Target, a DinB family protein from an Ignavibacteria bacterium: MQTTTFFRDSLFASLDGLSKEISAFSAEEDLWTTQGQVSNSAGTLALHLIGNMNHFIGSVLGDTGFVRDRAAEFSQRDIPRDVLLFDISETREQVRNTFEQLTNERLDDRYPLSTFGEERTVMNVLLILCTHAAYHLGQVNYLRRTLDRVNNG

Starting design, an 88-residue minibinder: MAKSELEEIREDFEEMREDFENYFEEMKSEYEQQYEAYEAGGKEDEEPKKQYERLMELFEELYEEKKELMEAWMEAQLKKNEKKKDKN

In silico complex, binder last:
């Protein structure tokens, strides 16, 4: 049994869901609009998930050489939809590549960074990353549904 | 347009919360099913079993933390909108 495959497939589901939501926005400019209770736009949330996964999975676990600029994730605006979708697909490939080399035994190792707290395992951090992605995907879905309602009203 | 803005906000939050909780339960259930299939195949090695048990503990801890966080966030947002409505 490969518990790593469970984490990989969960992350794939979130990335595929993000691509679907980004593609489904009726107006491309709405990707950079905030609405109601969600303080970040869908575009910002996509950049954040891209940076998050490429950093904590790609760079840290897969040695991809990715250098995260977290501040840019929240300050960049008006990135074209096609660019976001391409970056999501590239993130998916880096996740796949990392998991091709990640063994079940490594899941019990200490995660090298203390970002999520001291003495967390790789398995613990991967679960946190899966739920983090699902949470932000829910926010993207909320933004799409509410902005579509405004546009179609 | 018959619903109040505050009522629509509550409904949207309830739907977001329900979708997240369903996603979390489906994720946990999928892993449980994978382990049950592994065990039914007659493979009862100790390391996969211990790893399964550790992950199930993490699921429970993380679920409760995220549920509480979402509920607190939703309550804070509703209070902000109630104060905004009262001032207008």
């Amino acid at each position: 049994m490969q518990t790593t495959t469970f984490f990989r497939d969960s992350l794939f589901a979130s990335l595929d869901g993000l691509s679907k939501e980004i593609s489904a926005f009726s107006a491309e400019e709405d990707l950079w609009t905030t609405q109601g209770q969600v303080s970040n736009s869908a575009g910002t949330l996509a950049l954040h998930l891209i940076g998050n996964m490429n950093h904590f999975i790609g760079s840290v676990l897969g040695d991809t050489g990715f250098v995260r600029d977290r501040a840019a994730e929240f300050s960049q605006r008006d990135i074209p939809r096609d660019v976001l979708l391409f970056d999501i697909s590239e993130t998916r490939e880096q996740v796949r590549n990392t998991f091709e080399q990640l063994t079940n035994e490594r899941l019990d190792d200490r995660y090298p960074l203390s970002t999520f707290g001291e003495e967390r395992t790789v398995m613990n951090v991967l679960l946190i990353l899966c739920t983090h992605a699902a949470y932000h995907l829910g926010q993207v879905n909320y933004l799409r549904r509410t902005l579509d309602r405004v546009n179609n009203g | 347009m018959a619903k109040s803005e505050l009522e629509e906000i509550r409904e949207d939050f309830e739907e977001m919360r329900e979708d997240f909780e369903n996603y979390f339960e489906e994720m946990k259930s999928e892993y449980e099913q994978q382990y049950e299939a592994y065990e039914a195949g007659g493979k009862e090695d100790e390391e996969p079993k211990k790893q399964y048990e550790r992950l199930m503990e993490l699921f429970e801890e993380l679920y409760e933390e995220k549920k509480e966080l979402m509920e607190a966030w939703m309550e804070a947002q509703l209070k902000k909108n109630e104060k905004k409505k009262d001032k207008n």

The binder lays two helices across a mostly helical site. At one end, binder Y31 and L55 meet a nonpolar patch around target F6, F7 and M123, bordered by acidic D108. The site continues past target L127, T131 and Y135 to Y142, R145 and R149, where binder D12 and E15 form salt bridges with the arginines. All structures and effects on binding described here are computed, not measured.

What does E30K do at a helix 1 position that has no stable contact with the target?

Prediction: The mutation is beneficial and is carried forward. K30 has no stable partner either, although binder L69 now packs against target Y135. The contacts do not readily explain why the charge reversal helps.

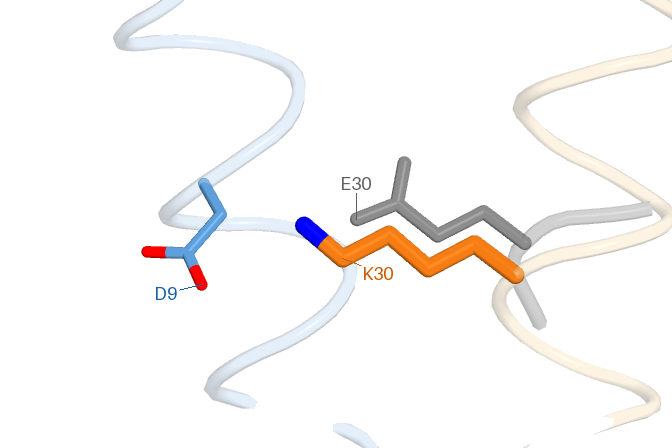
E30K near target D9, with the old side chain in gray, the new one in orange and target residues in blue. These views use one predicted model apiece and draw its polar contacts as dashes; the text counts only contacts that most of the models share.

Binder Q51, in helix 2, hydrogen-bonds to target T3 and packs against T3 and M123. How does Q51H fare?

Prediction: The effect is neutral, so Q51 stays. H51 hydrogen-bonds to target D108 instead, while binder R54 loses its salt bridge to that residue. One polar interaction may simply replace another.

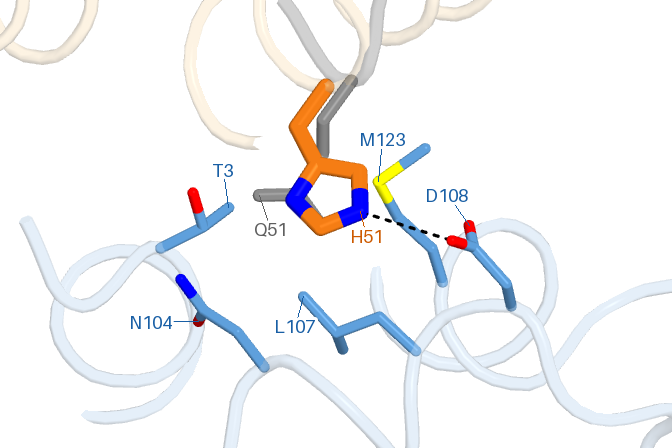
Q51H with target T3, N104, D108 and M123.

What about Y35F/R54K, where binder Y35 rests on target M1 and binder R54 pairs with target D108?

Prediction: This variant is deleterious and is dropped. F35 and K54 keep those interactions, and K54 also reaches target M123, but packing is lost between binder M16 and target Q139, binder Q51 and target T3, and binder K66 and target T131. These scattered losses may outweigh the gains, though neither mutation can be blamed individually.

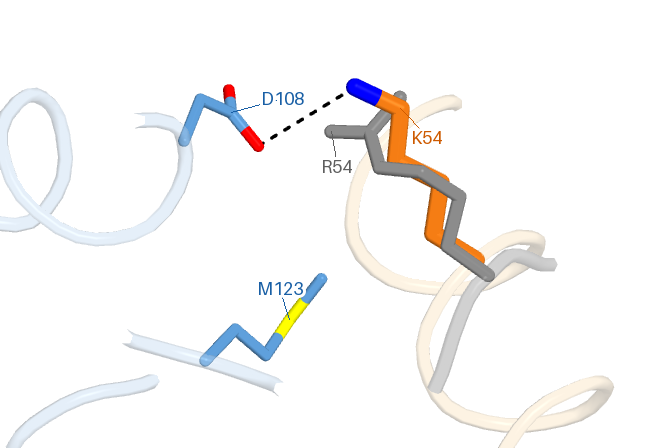
R54K with target D108 and M123.

Binder I9, early in helix 1, only grazes target Y142. Does I9V matter?

Prediction: It is neutral and is not kept. Valine grazes Y142 too, so the missing carbon probably contributes little.

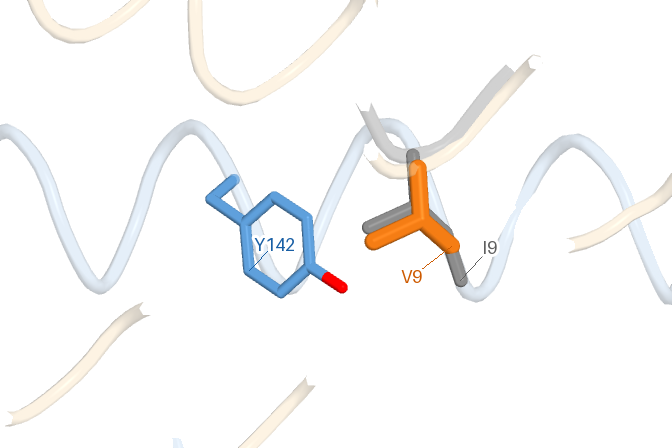
I9V beside target Y142.

What follows from Q34R, at a helix 1 position that lightly brushes target M1, Q2 and F6?

Prediction: The variant is neutral relative to the best design so far, which stands. R34 packs against target M1 and F6 and forms a salt bridge with target D9. The cost of ordering and desolvating a long, charged side chain may cancel these gains.

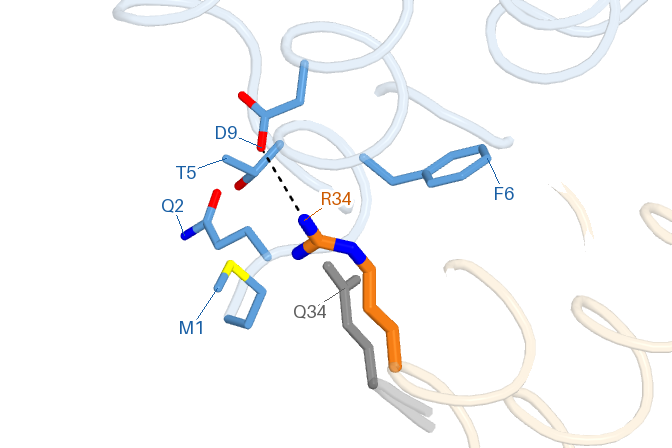
Q34R with target M1, Q2, F6 and D9.

Binder Y31 covers target M1, T3 and F6 and hydrogen-bonds to T3, while binder Y35 and L58 touch target M1 and N124, respectively. What is the effect of Y31R/Y35F/L58F?

Prediction: The combination is strongly deleterious and is discarded. The binder can no longer be placed reliably on the target, so its new contacts are unknown. Trading an aromatic ring for a charge beside the nonpolar patch is a plausible cause, as is extra bulk at position 58, but the three mutations cannot be separated.

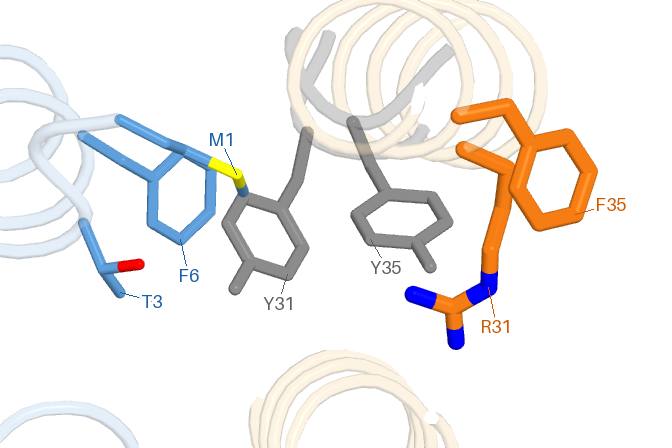
Y31R and Y35F with target M1, T3 and F6, the variant overlaid on the earlier design's pose.

How does L58R fare, replacing the helix 2 leucine that lies against target N124?

Prediction: It is strongly deleterious, and leucine stays. R58 packs against target L127 but sits close to target R120, and binder Q51 loses its packing on target T3. Repulsion between the arginines, together with a charge placed against a nonpolar surface, is the likely penalty.

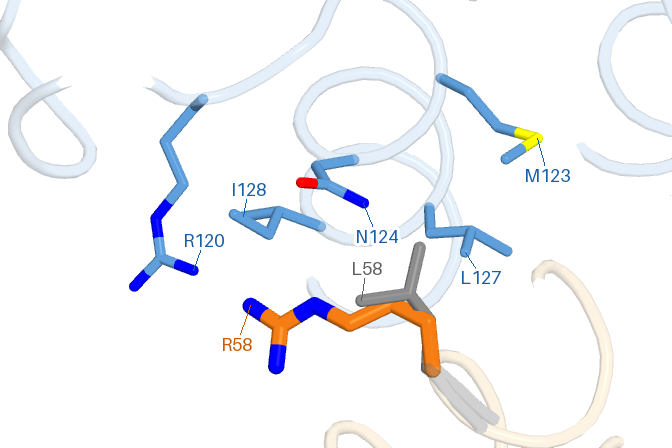
L58R among target R120, M123, N124 and L127.

Binder L55 nestles against target F6, F7, M123 and L127. What does L55Y change?

Prediction: The outcome is neutral, and the mutation is not adopted. Y55 touches the same residues, so the patch appears to have room for a ring. Any benefit may be offset at target T3, which loses its hydrogen bond with binder Y31 and its packing with binder Q51.

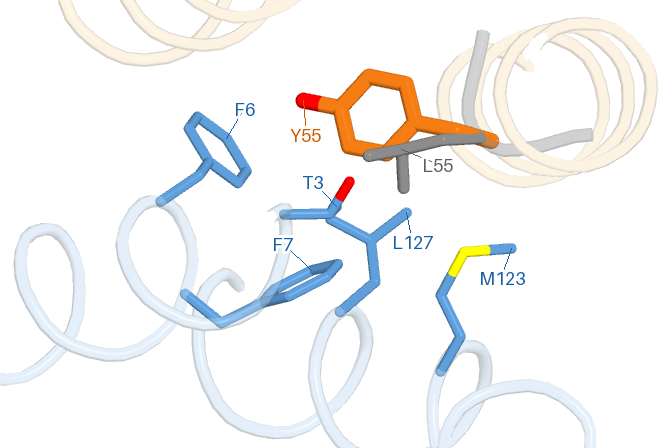
L55Y with target T3, F6, F7, M123 and L127.

In helix 2, binder L62 contacts target L127 and I128, and binder K80 skims the target loop from G36 to V38. What happens with L62G/K80L?

Prediction: The pair is beneficial and joins E30K in the best design so far. L80 packs against target V38, while G62 makes no lasting contact. Binder L58 gains target M123 and binder K66 gains target H132, although binder L55 loses target L127. Leucine may suit the loop better than lysine, or removing a side chain may let the helix settle differently; this variant cannot tell which.

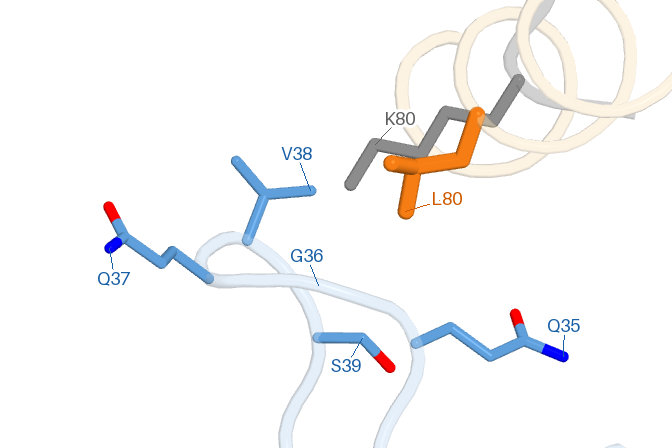
K80L beside the target loop from Q35 to S39.

Binder M70, in helix 2, leans on target Y135. What does M70A do?

Prediction: Alanine is strongly deleterious here and is rejected. It hardly reaches Y135, and contacts also disappear between binder F13 and target Y142, binder Y23 and target C130, and binder K66 and target H132. Methionine's long, flexible side chain suits an aromatic ring and probably helps seat the wider interface.

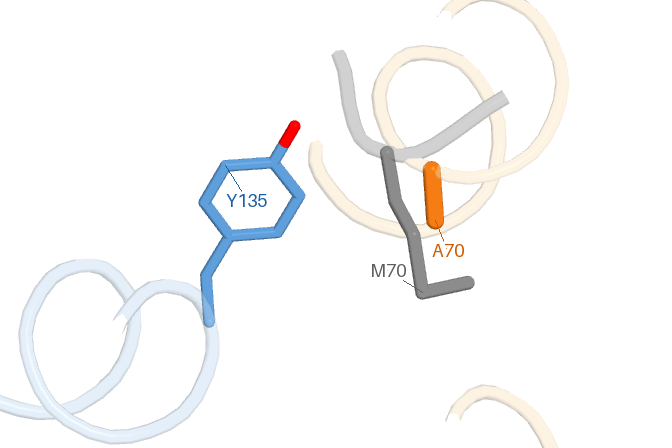
M70A beside target Y135.

What is the effect of E15R, given that binder E15 forms a salt bridge with target R145?

Prediction: The reversal is neutral, and E15 remains. R15 packs against R145 despite their like charges, and binder D12 loses its own salt bridge to R145. New packing, including binder E8 on target R149, may compensate, or these salt bridges may be worth little.

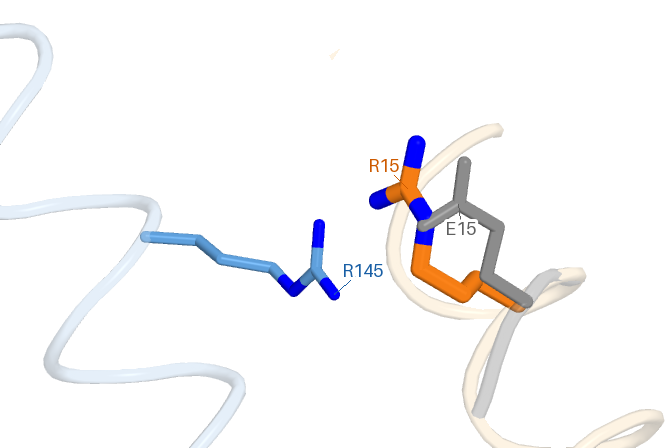
E15R beside target R145.

Binder F13, in helix 1, lies against target Y142. How does F13L compare?

Prediction: Leucine is beneficial and is carried forward. It keeps the Y142 contact, and binder E8, I9 and M16 gain packing on target R149, T146 and Y135, respectively, while binder L80 leaves target V38. The smaller side chain may let this stretch of helix fit more closely.

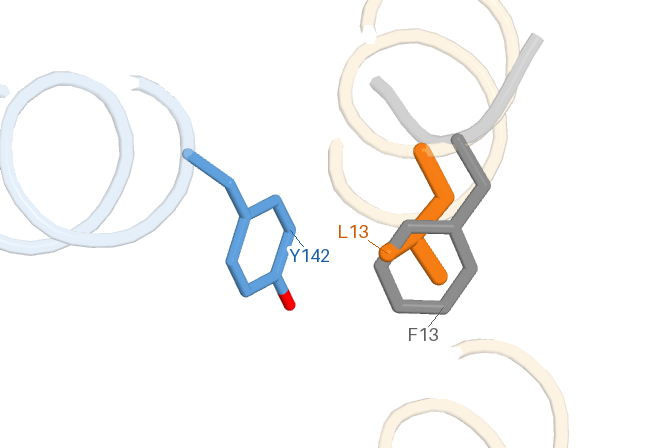
F13L beside target Y142.

Binder E47, in helix 2, sits near the like charge of target D108. What comes of E47R?

Prediction: The result is neutral, leaving the best design so far unchanged. R47 packs against target E105 and forms a salt bridge with D108, but binder R54 gives up its bridge there. As with Q51H, D108 seems to exchange partners for little net gain.

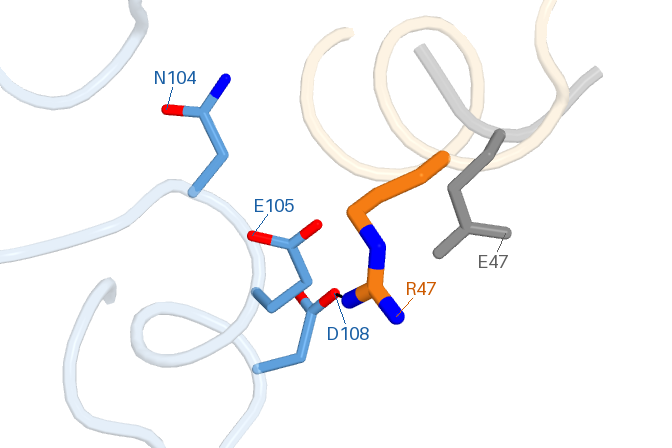
E47R with target N104, E105 and D108.

What about E15N/Y35L, which replaces the binder's salt-bridging glutamate at target R145 and a ring resting on target M1?

Prediction: Together they are neutral, and neither is kept. N15 scarcely touches R145, and binder D12 loses its bridge to that arginine, while L35 still covers M1. This suggests that position 15 need not be acidic, nor position 35 aromatic, although opposing effects could be hidden.

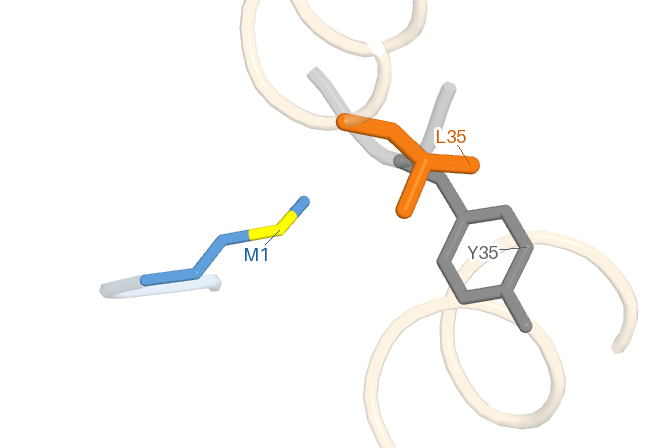
Y35L beside target M1.

Binder D12 packs against target Y142 and R145, makes a backbone hydrogen bond to R145, and forms salt bridges with R145 and R149. How does D12L fare?

Prediction: It comes out neutral, so D12 is retained. L12 gives up the polar interactions but packs against target Y142, R145 and T146. Nonpolar contact can apparently stand in for charge pairing here.

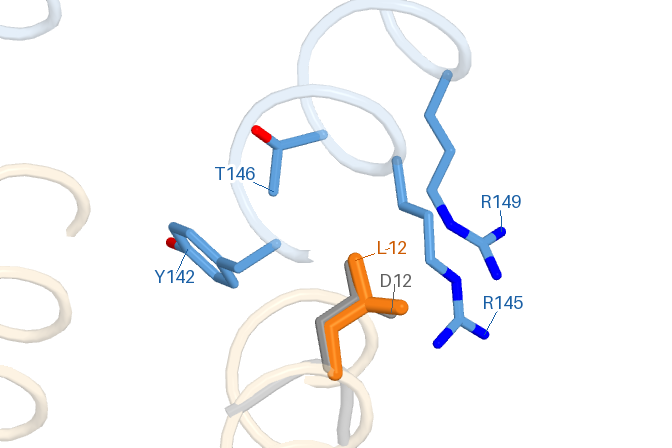
D12L with target Y142, R145, T146 and R149.

Binder E15 pairs with target R145, binder L55 touches target F6, F7 and M123, and binder L58 touches target M123 and N124. What does E15R/L55Y/L58D do?

Prediction: This variant is strongly deleterious and is set aside. R15 lies near the positive charge of R145, Y55 packs against target M123 and L127 but not F6 or F7, and D58 trades its packing for a hydrogen bond to N124. Since E15R and L55Y are each neutral in earlier designs, partly burying aspartate at 58 is the likeliest cause, though the mutations may interact.

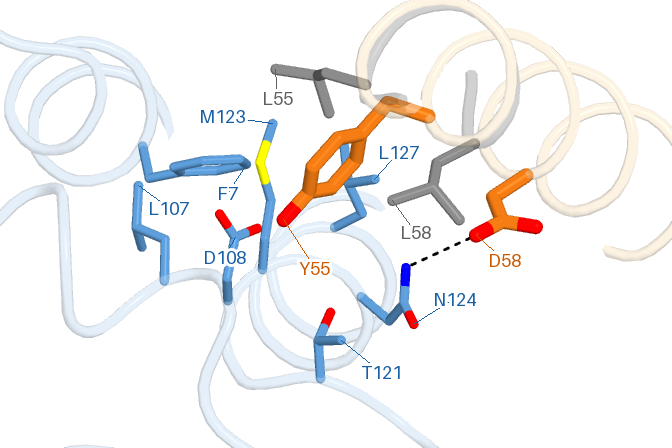
L55Y and L58D with target F7, M123, N124 and L127.

Binder Q34 brushes target M1, Q2 and F6, binder E47 faces target D108, and binder L55 sits on target F6, F7 and M123. What is the outcome of Q34M/E47R/L55F?

Prediction: The combination is beneficial, and all three mutations are kept. M34 packs against target M1, T3 and F6, R47 touches target E105 and pairs with D108, and F55 meets target F6, F7 and L127. Binder K30 now reaches F6 as well, although binder Y31 loses its hydrogen bond to T3 and binder R54 its bridge to D108. With E47R neutral alone, fuller nonpolar coverage around F6 is a reasonable explanation, but no single mutation can take the credit.

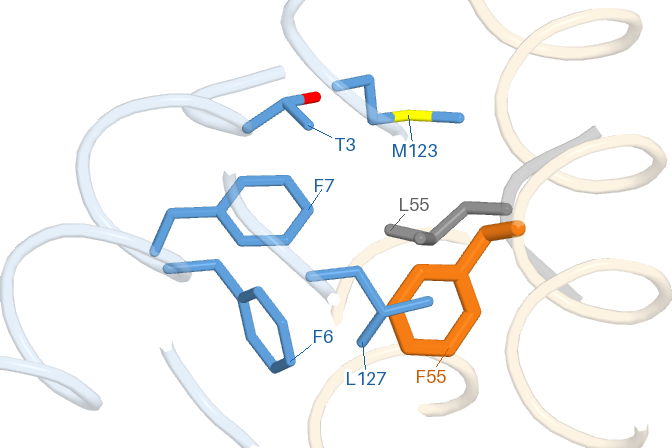
L55F with target T3, F6, F7, M123 and L127.

The best design overall carries F13L/E30K/Q34M/E47R/L55F/L62G/K80L, a set predicted to be strongly beneficial relative to the start: MAKSELEEIREDLEEMREDFENYFEEMKSKYEQMYEAYEAGGKEDERPKKQYERFMELFEEGYEEKKELMEAWMEAQLKLNEKKKDKN

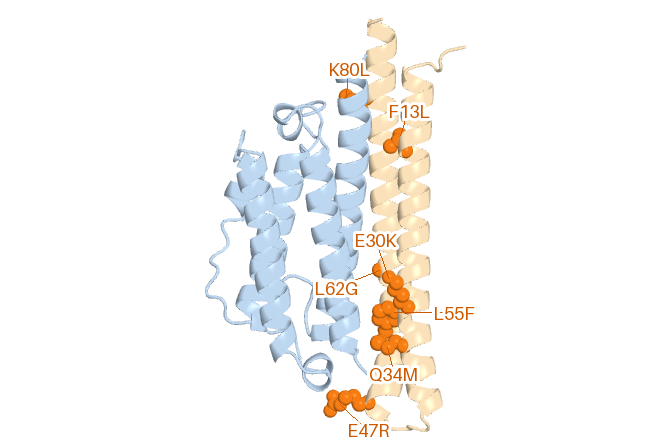
The final complex, with the target in pale blue, the binder in pale orange and the side chains that differ from the start as orange spheres.

What does this target want from a binder?

The predictions favor nonpolar packing along the length of the site. Around target M1, F6 and F7, that means aromatic or flexible hydrophobic side chains such as binder M27, Y31, M34 and F55. In the middle, they favor leucine at binder position 58, against target N124, and a side chain at 70 that, like methionine, is long enough to reach target Y135. Beside target Y142, leucine is preferred to phenylalanine at binder position 13. Lysine at 30 is also favored, as is the pairing of G62 with L80, for less certain reasons.

Charge pairing at the ends appears more negotiable, since single mutations that remove salt bridges at binder positions 12 and 15, or add them at 34 and 47, leave predicted binding about the same. The changes to avoid are a charge at 58 and truncation at 70. Y35F/R54K and Y31R/Y35F/L58F are also disfavored, though that evidence applies only to the combinations.